The target is the phage gp6-like head-tail connector protein from Eubacteriales.

Target sequence: MGTMIDEILEELTIELEVTEDSDIALLTSKIKGAIREVKLARKYKGKTDTYIEEDIQSYYSNIKNLAAYDFCLVGGEFQTSHSENGISRSFADRNDCFDGVLPIAEIN

Starting binder: SAEEAKEVIKRLQKLYKELQSLIRRLKASGLVSPEVLAMLQTLLEAFDKFIQKMQNMVDESEESEILREAIRKRARKKRRKRQ

Structure prediction before any mutation:
Amino acid sequence: MGTMIDEILEELTIELEVTEDSDIALLTSKIKGAIREVKLARKYKGKTDTYIEEDIQSYYSNIKNLAAYDFCLVGGEFQTSHSENGISRSFADRNDCFDGVLPIAEIN
Amino acid sequence: SAEEAKEVIKRLQKLYKELQSLIRRLKASGLVSPEVLAMLQTLLEAFDKFIQKMQNMVDESEESEILREAIRKRARKKRRKRQ
């Protein structure tokens, strides 16, 4: 788990040109939140921590994209764009971050 | 194409959820033997892994539009702060 967080943080720091310590802390918080949301979507009830830690690695891209999305929302880019433009625009849906994240194959 | 692959994956995701719901109803009915339920569980597990693999292949072949948009928004913000 910590290795996944560190890898995503390193990649997003480069891609989003994050340099300030306060922004790094925020991005870290969004990565942790994204992991939690993906875990909830997979519905791991009754699974061991080891199982979950191994399975969640398959959702690296989902977690990375969700963290990037939420990081940019807090930065006010949407608020500034909304107030300056006044025009409805087609933006990526946050729910698209969950593509391929299915409830685990459990029939109970 | 990547667009066609994404569409196929979305249809498979819908089918997976419908199948899971159906199997749960079959189990609750008591009309299906435990042996058949175990086989259906195994099929559903394989289906989950297949969809997961397909989605990862798509993600590896093309940058997410969400990430691309986040990069663009971040670049605009930094240009404004620099000025």
């Amino acid at each position: 788990m910590g290795t996944m967080i560190d890898e995503i943080l390193e990649e997003l720091t480069i891609e989003l040109e994050v340099t300030e310590d306060s922004d790094i802390a925020l991005l870290t918080s969004k990565i942790k939140g994204a992991i939690r949301e993906v875990k909830l979507a997979r519905k791991y009830k009754g699974k061991t921590d080891t199982y979950i830690e191994e399975d969640i690695q398959s959702y690296y891209s989902n977690i990375k994209n969700l963290a990037a999305y939420d990081f940019c929302l807090v930065g006010g880019e949407f608020q500034t764009s909304h107030s300056e433009n006044g025009i409805s625009r087609s933006f990526a849906d946050r729910n698209d971050c969950f593509d391929g994240v299915l409830p685990i194959a459990e029939i109970n | 194409s990547a667009e066609e692959a994404k569409e196929v994956i979305k249809r498979l995701q819908k089918l997976y959820k419908e199948l899971q719901s159906l199997i749960r109803r079959l189990k609750a009915s008591g009309l299906v033997s435990p042996e058949v339920l175990a086989m259906l569980q195994t099929l559903l597990e394989a289906f989950d892994k297949f969809i997961q693999k397909m989605q990862n292949m798509v993600d590896e072949s093309e940058e997410s539009e969400i990430l691309r948009e986040a990069i663009r928004k971040r670049a605009r913000k930094k240009r404004r702060k620099r000025q």

All structures and binding changes here come from a computational model's assessment of each variant, not from measurement.

Q: What do R24K/S64K do to the starting binder?

A: Computed binding drops sharply. The binder's Arg24, on helix 1, hydrogen-bonds to the backbone of target Glu106 and rests against Ile107, while its Ser64, on helix 3, bonds to target Asn65. The variant cannot be placed reliably, so the loss cannot be traced to either lysine. The starting binder remains the parent sequence.

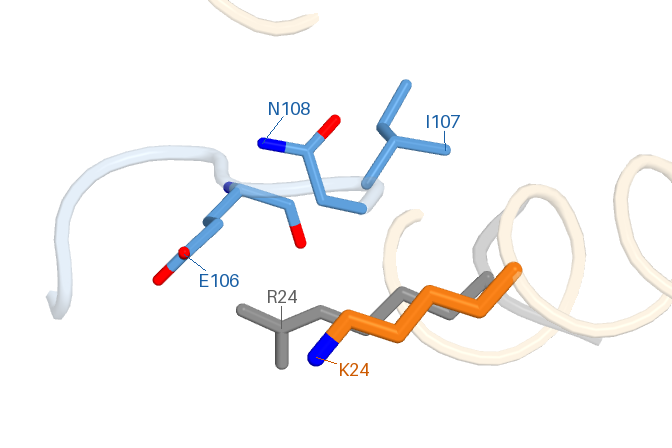
R24K beside target Glu106, Ile107 and Asn108, with the old side chain in gray, the new one in orange and target residues in blue. Throughout, dashed lines are the polar contacts of just the one model drawn; the discussion ignores those that don't recur across predictions.

Q: How does L37K/I66V/A70N fare?

A: It is a poorer predicted binder. Ile66 on binder helix 3 lies against target Tyr69, Asp96 and Cys97, whereas the smaller valine finds no lasting partner. Binder Asn70 loses alanine's faint contacts, and Lys37 on helix 2 stays peripheral. Lost packing may matter, though the binder also shifts.

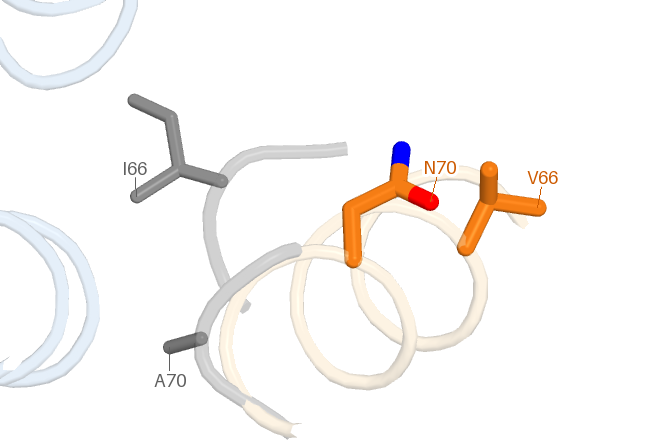
I66V and A70N, with the old binder laid onto the new pose and no target residue near enough to draw.

Q: What happens with D48M/L67Y/R74W?

A: The modelled interface deteriorates. The binder gives up salt bridges from Asp48 on helix 2 to target Arg42, and from Arg74 on helix 3 to target Asp23. The methionine instead meets target Leu102 and Ile104, the tryptophan meets Cys72 and Phe78, and the tyrosine only grazes Tyr69. The new nonpolar contacts may not repay the lost charge pairing.

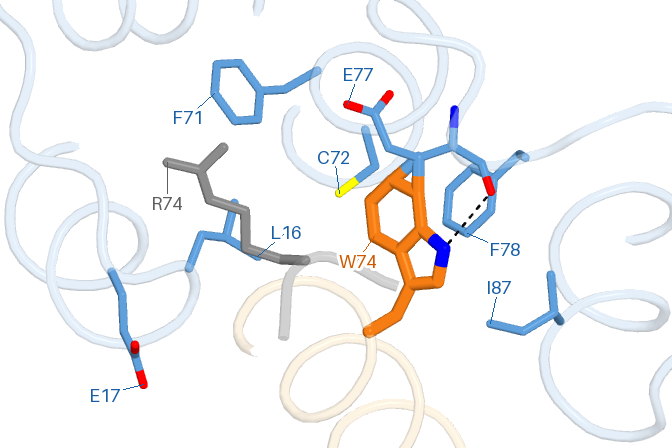
R74W among target residues including Leu16, Phe71, Cys72 and Phe78.

Q: What about L67Y/K78Y?

A: Computed binding goes up, and this becomes the parent sequence. Binder Lys78 on helix 3 pairs with target Glu17; its replacement lies against target Gly76 and Glu77 and hydrogen-bonds to Gln79, a setting that plausibly suits a ring tipped with a hydroxyl. Binder Tyr67 just brushes target Ser90. The binder also repositions, its Lys10 gaining a salt bridge to target Asp96, so neither tyrosine can take sole credit.

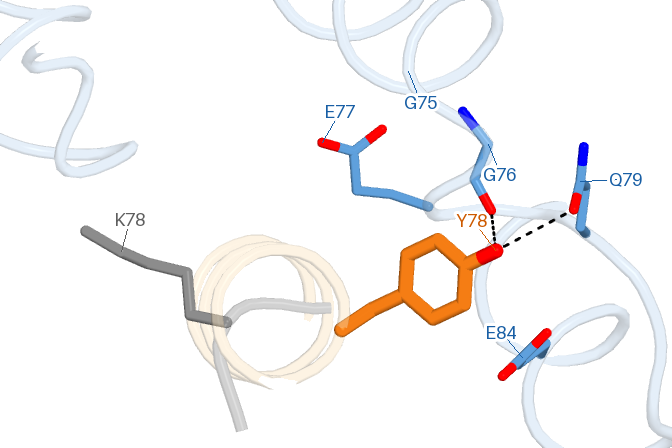
K78Y near target Gly76, Glu77 and Gln79, with the old binder laid onto the new pose.

Q: How does this parent sequence respond to Q13K/L37I/R82Y?

A: The mutations are predicted to be very harmful, and no dependable arrangement of the complex emerges. Gln13 on binder helix 1 sits against target Asp99 and Leu102 and bonds to the backbone of Gly100. Binder Leu37 and Arg82 hardly reach the target, which makes Q13K the likeliest cause, though this trial does not isolate it.

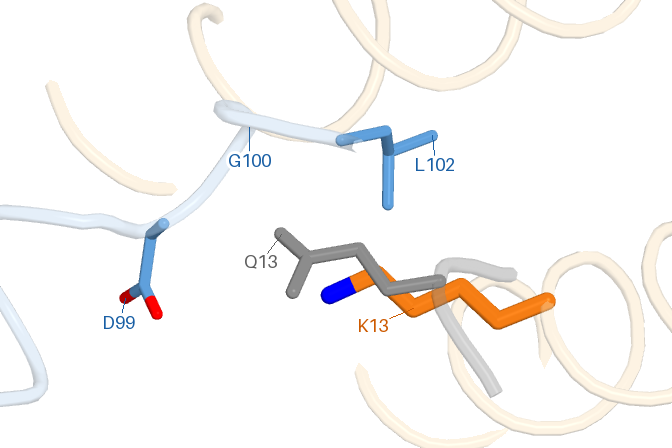
Q13K with target Asp99, Gly100 and Leu102.

Q: What comes of replacing arginines on helix 3 with R72M/R74L/R76Q?

A: The result is a much poorer predicted binder. In the parent sequence, Arg72 leans on target Leu16 and Arg76 forms a salt bridge with target Glu17; neither replacement keeps a stable contact. Binder position 74 moves from target Ile87 to Cys72, Phe78 and Phe91. Those nonpolar neighbours suit leucine, but apparently do not make up for releasing the patch around target Glu17.

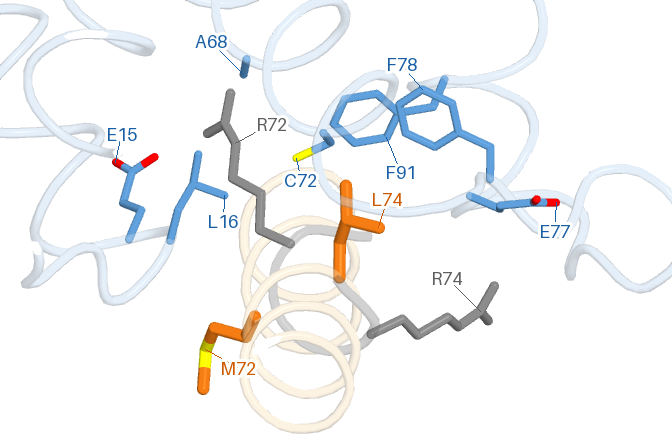
R74L and R72M with target residues including Leu16, Cys72, Phe78 and Phe91.

Q: Where does R24M/Q55R/R68T lead?

A: Computed binding falls a long way. Binder Met24 still touches target Ile107, but cannot reproduce arginine's salt bridge and backbone hydrogen bond to Glu106. On helix 2, Arg55 gains hydrogen bonds to target Asn62 and Asp99, and on helix 3, Thr68 reaches target Glu15. Meanwhile the binder shifts and its Gln13 lets go of the backbone of target Gly100. The losses along helix 1 seem to outweigh the gains.

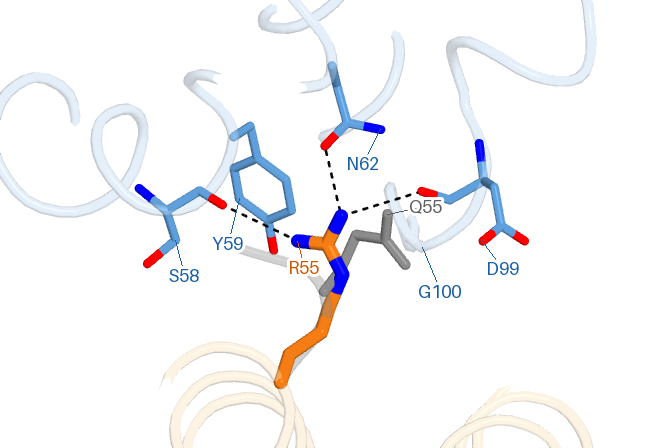
Q55R near target Tyr59, Asn62, Asp99 and Gly100, with the old binder laid onto the new pose.

Q: What is the effect of Q20N/D59R/R68H?

A: The modelled interface deteriorates badly, leaving the binder's placement uncertain. Gln20 on helix 1 normally bonds to the backbone of target Ile104 and Glu106, and asparagine, a carbon shorter, may not reach. The charge reversal at binder Asp59, which sits against target Ser61, could also contribute, as could the change at the lightly engaged binder Arg68.

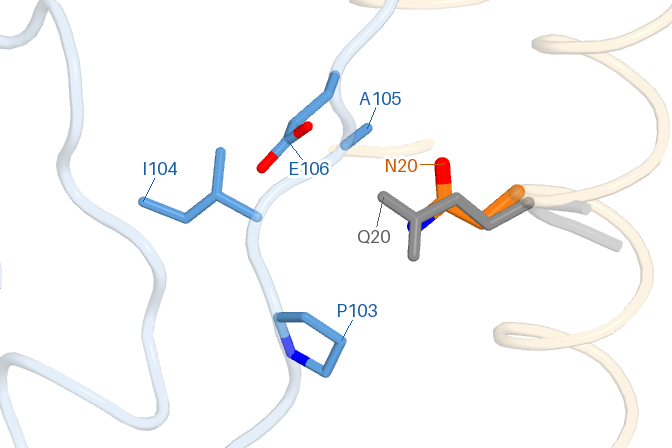
Q20N beside target Pro103, Ile104, Ala105 and Glu106.

Q: How does K10Y/L44F/R72D compare with the parent sequence?

A: It is a far poorer predicted binder. Its Tyr10 loses lysine's salt bridges to target Asp96 and Asp99, and its Asp72 loses arginine's contact with target Leu16. Phe44 on helix 2 keeps target Ala105 and adds Ile107, but the binder moves, and its Gln20 and Arg24 lose their bonds to the backbone of target Glu106. Removing positive charge against this acidic target probably contributes.

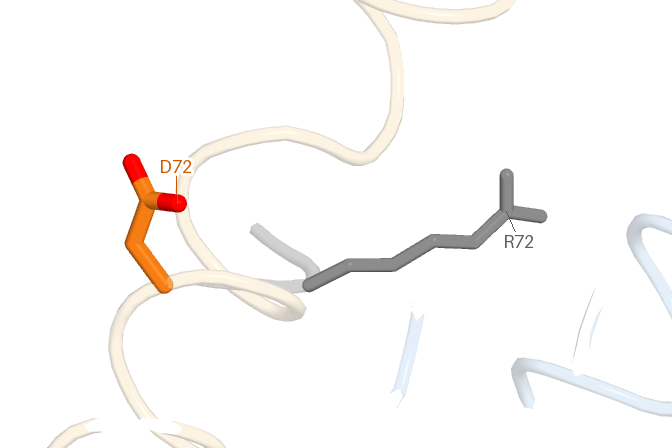
R72D, with the old binder laid onto the new pose and no target residue within drawing distance.

Q: What do I23L/Q41L/A75Y bring?

A: Together they are predicted to be helpful, and all join the parent sequence. Ala75 on binder helix 3 scarcely reaches the target, while tyrosine there settles against target Leu16, Phe71 and Cys72. On helix 2, Leu41 gives up glutamine's hydrogen bond to the backbone of target Ala105 and rests against Ala105 and Glu106. Binder Leu23 keeps the contact with target Ile107. Covering a hydrophobic patch with an aromatic ring is an appealing explanation, although A75Y is not tested alone.

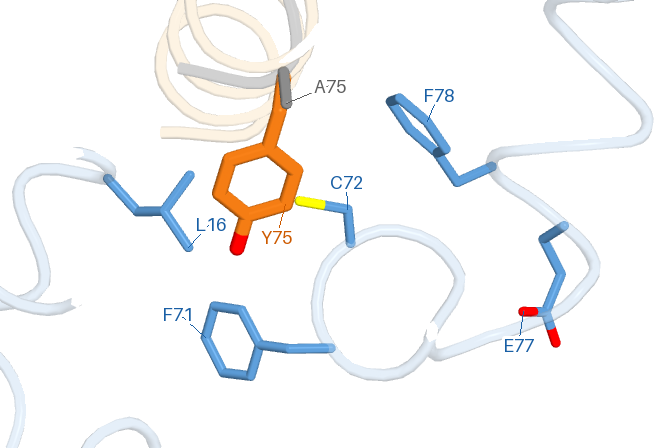
A75Y with target Leu16, Phe71, Cys72, Glu77 and Phe78.

Q: What follows from K27H/I66F?

A: Computed binding goes down. His27 on binder helix 1 touches target Ile107 as lysine does, and binder position 66 has no persistent partner before or after. The mutated sites explain little, but the binder shifts, and its Gln20 and Arg24 lose their hydrogen bonds to the backbone of target Glu106.

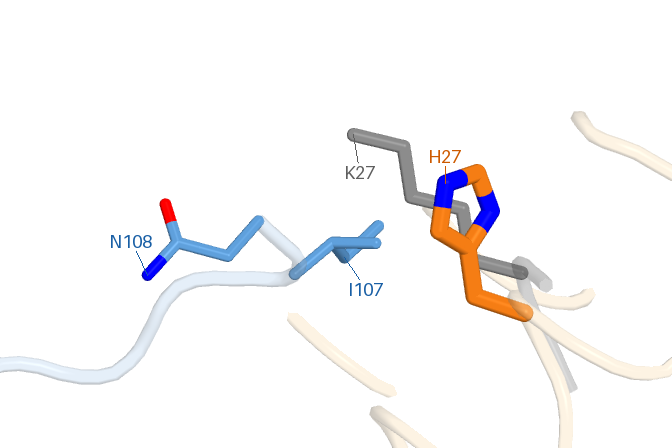
K27H next to target Ile107 and Asn108.

Q: How does Q13N/D48Q/R72Q turn out?

A: This set is predicted to be severely harmful, and the model cannot settle on a complex. The binder loses the charges that pair its Asp48 with target Arg42 and its Arg72 with target Glu15. Shortening binder Gln13 may also break the bond to the backbone of target Gly100. Any of these could be responsible.

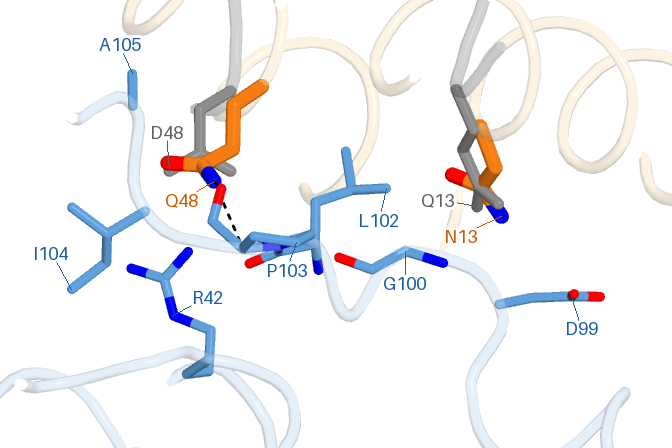
D48Q and Q13N with target residues including Arg42, Asp99, Gly100 and Leu102.

Q: And R24K/K49R/I66F?

A: The modelled interface gets worse. Binder Lys24 keeps the positive charge and the contact with target Ile107, but not the bond to the Glu106 backbone. Arg49 on helix 2 gains a salt bridge to target Asp55 while approaching target Arg42, which may repel it. Binder Phe66 finds target Arg89, but in the shifted complex binder Asp59 no longer hydrogen-bonds to target Ser61 and Asn65.

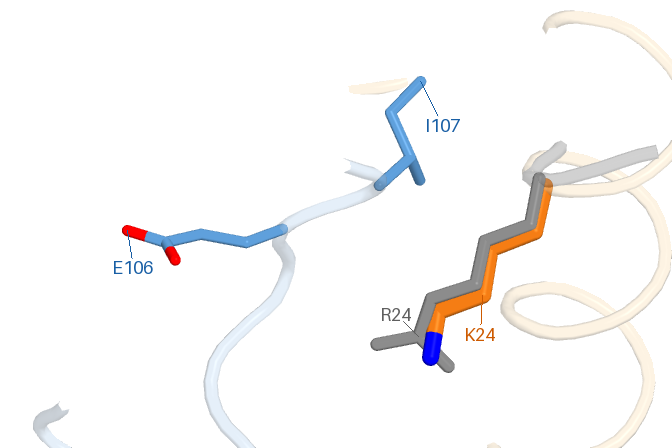
R24K alongside target Glu106 and Ile107.

Q: What does K27A/L37A/D48E change?

A: Computed binding declines steeply, which the local contacts do not readily explain. Binder Glu48 retains the salt bridge to target Arg42 and adds a bond to the Ala105 backbone, and both alanines stay near target Ile107. The longer acid or the smaller side chains may reseat the binder, whose Gln52, Asn56 and Tyr67 lose contacts with target Tyr59, Ser58 and Ser90, respectively.

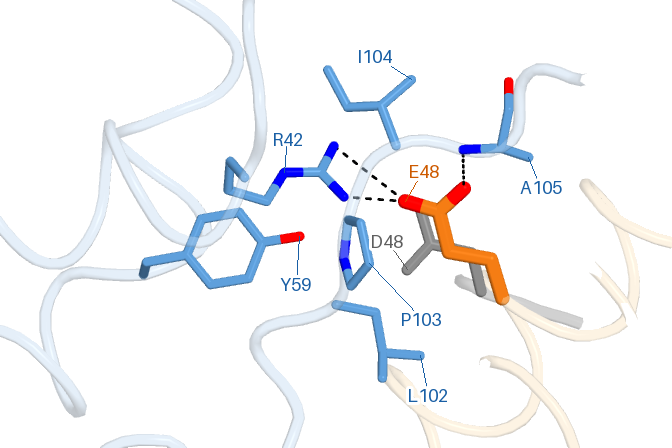
D48E with target residues including Arg42, Tyr59 and Ala105.

Q: Does A38Q/A70L make a difference?

A: Yes, it gives a poorer predicted binder. Neither position 38 on helix 2 nor position 70 on helix 3 consistently touches the target, before or after, so the effect is presumably indirect. Elsewhere, binder Tyr16 loses its packing against target Ala105, and binder Gln20 and Arg24 lose backbone bonds to target Ile104 and Glu106, respectively.

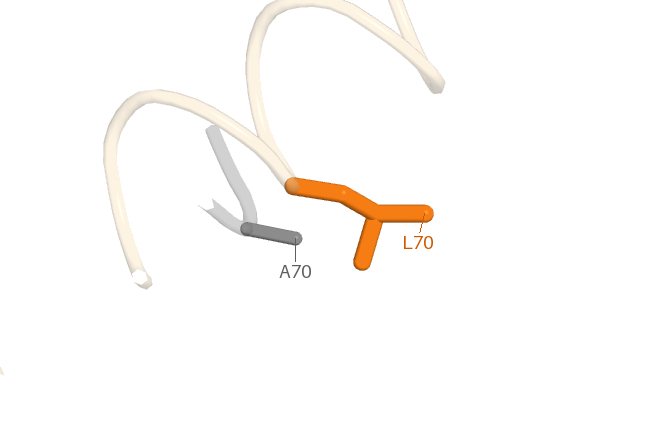
A70L, with no target residue close enough to show.

Q: What is the outcome of D48N/R68K?

A: The pair is predicted to be harmful. Neutral Asn48 on the binder trades the salt bridge with target Arg42 for contact with Leu102 and a bond to the Pro103 backbone. Binder Glu45 pairs with target Arg42 instead, but binder Lys68 lands near target Lys64. Both the rearranged pairing and the neighbouring positive charges could carry a cost.

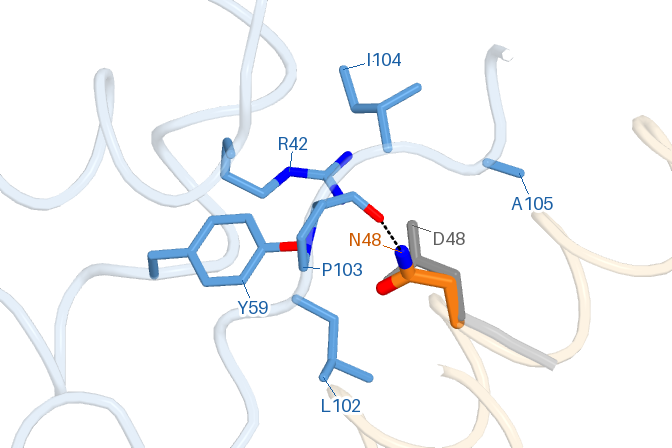
D48N near target Arg42, Leu102 and Pro103.

Q: How does R24Y/R74T/Y75K do?

A: Computed binding decreases, so the parent sequence stands. Binder Lys75 leaves the patch of target Leu16, Phe71 and Cys72 and only skims Glu15 and Glu17, although binder Thr74 picks up target Leu16. Binder Tyr24 preserves the backbone bond to target Glu106 but loses Ile107. The result fits a useful role for the ring at position 75 without proving it.

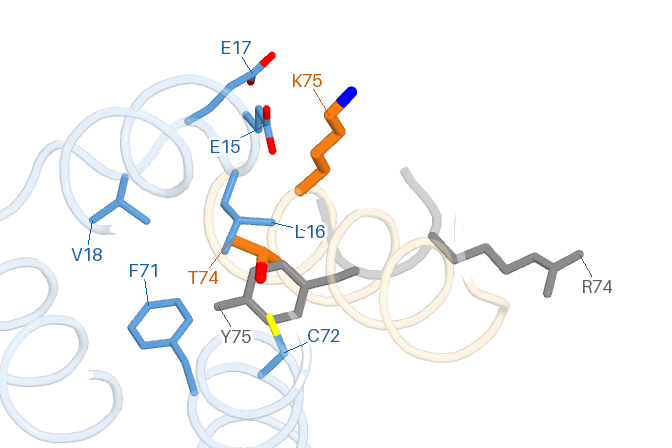
Y75K and R74T near target Glu15, Leu16, Glu17, Phe71 and Cys72, with the old binder laid onto the new pose.

The best design overall carries I23L/Q41L/L67Y/A75Y/K78Y. It is a far better predicted binder than the starting sequence, and its interface is modelled with confidence.

Final binder: SAEEAKEVIKRLQKLYKELQSLLRRLKASGLVSPEVLAMLLTLLEAFDKFIQKMQNMVDESEESEIYREAIRKRYRKYRRKRQ

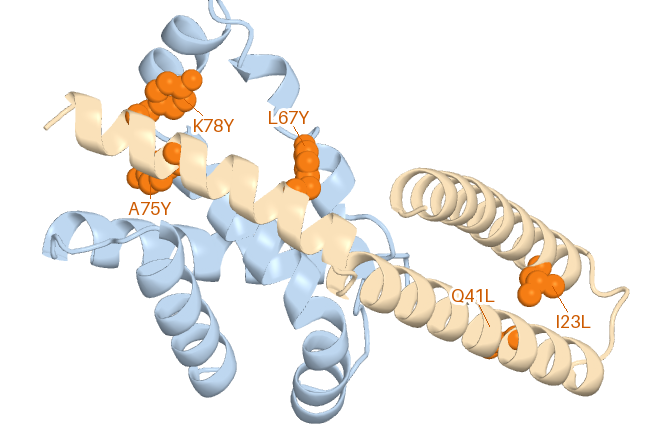
The whole final complex, with the target in pale blue, the binder in pale orange and side chains that differ from the start as orange spheres.

The predictions favor a binder that holds the target's C-terminal loop, from Asp99 to Ile107, through both its backbone and its side chains. On helix 1, Gln13, Tyr16, Gln20 and Arg24 supply long side chains that hydrogen-bond to that backbone. The binder's nonpolar Leu23, Leu41, Leu44 and Ile51 cover target Ile107, Ala105 and Leu102.

On helix 3, they favor aromatic side chains: Tyr75 against target Leu16, Phe71 and Cys72, Tyr78 against target Phe78, and Tyr67 bonding to the backbone of target Ser90. Complementary charges complete the interface, with binder Lys10, Arg72, Arg76 and Arg79 meeting target Asp96, Glu15, Glu17 and Asp23, respectively, and the short acid of binder Asp48 meeting target Arg42.

The predictions argue against shortening the binder's glutamines at 13 and 20, replacing its Arg24 or Asp48 even with close relatives, stripping its positive charges from acidic patches, or placing like charges together. Since every trial combines mutations, these preferences are inferences, and each new contact is best weighed against what the rest of the modelled interface loses.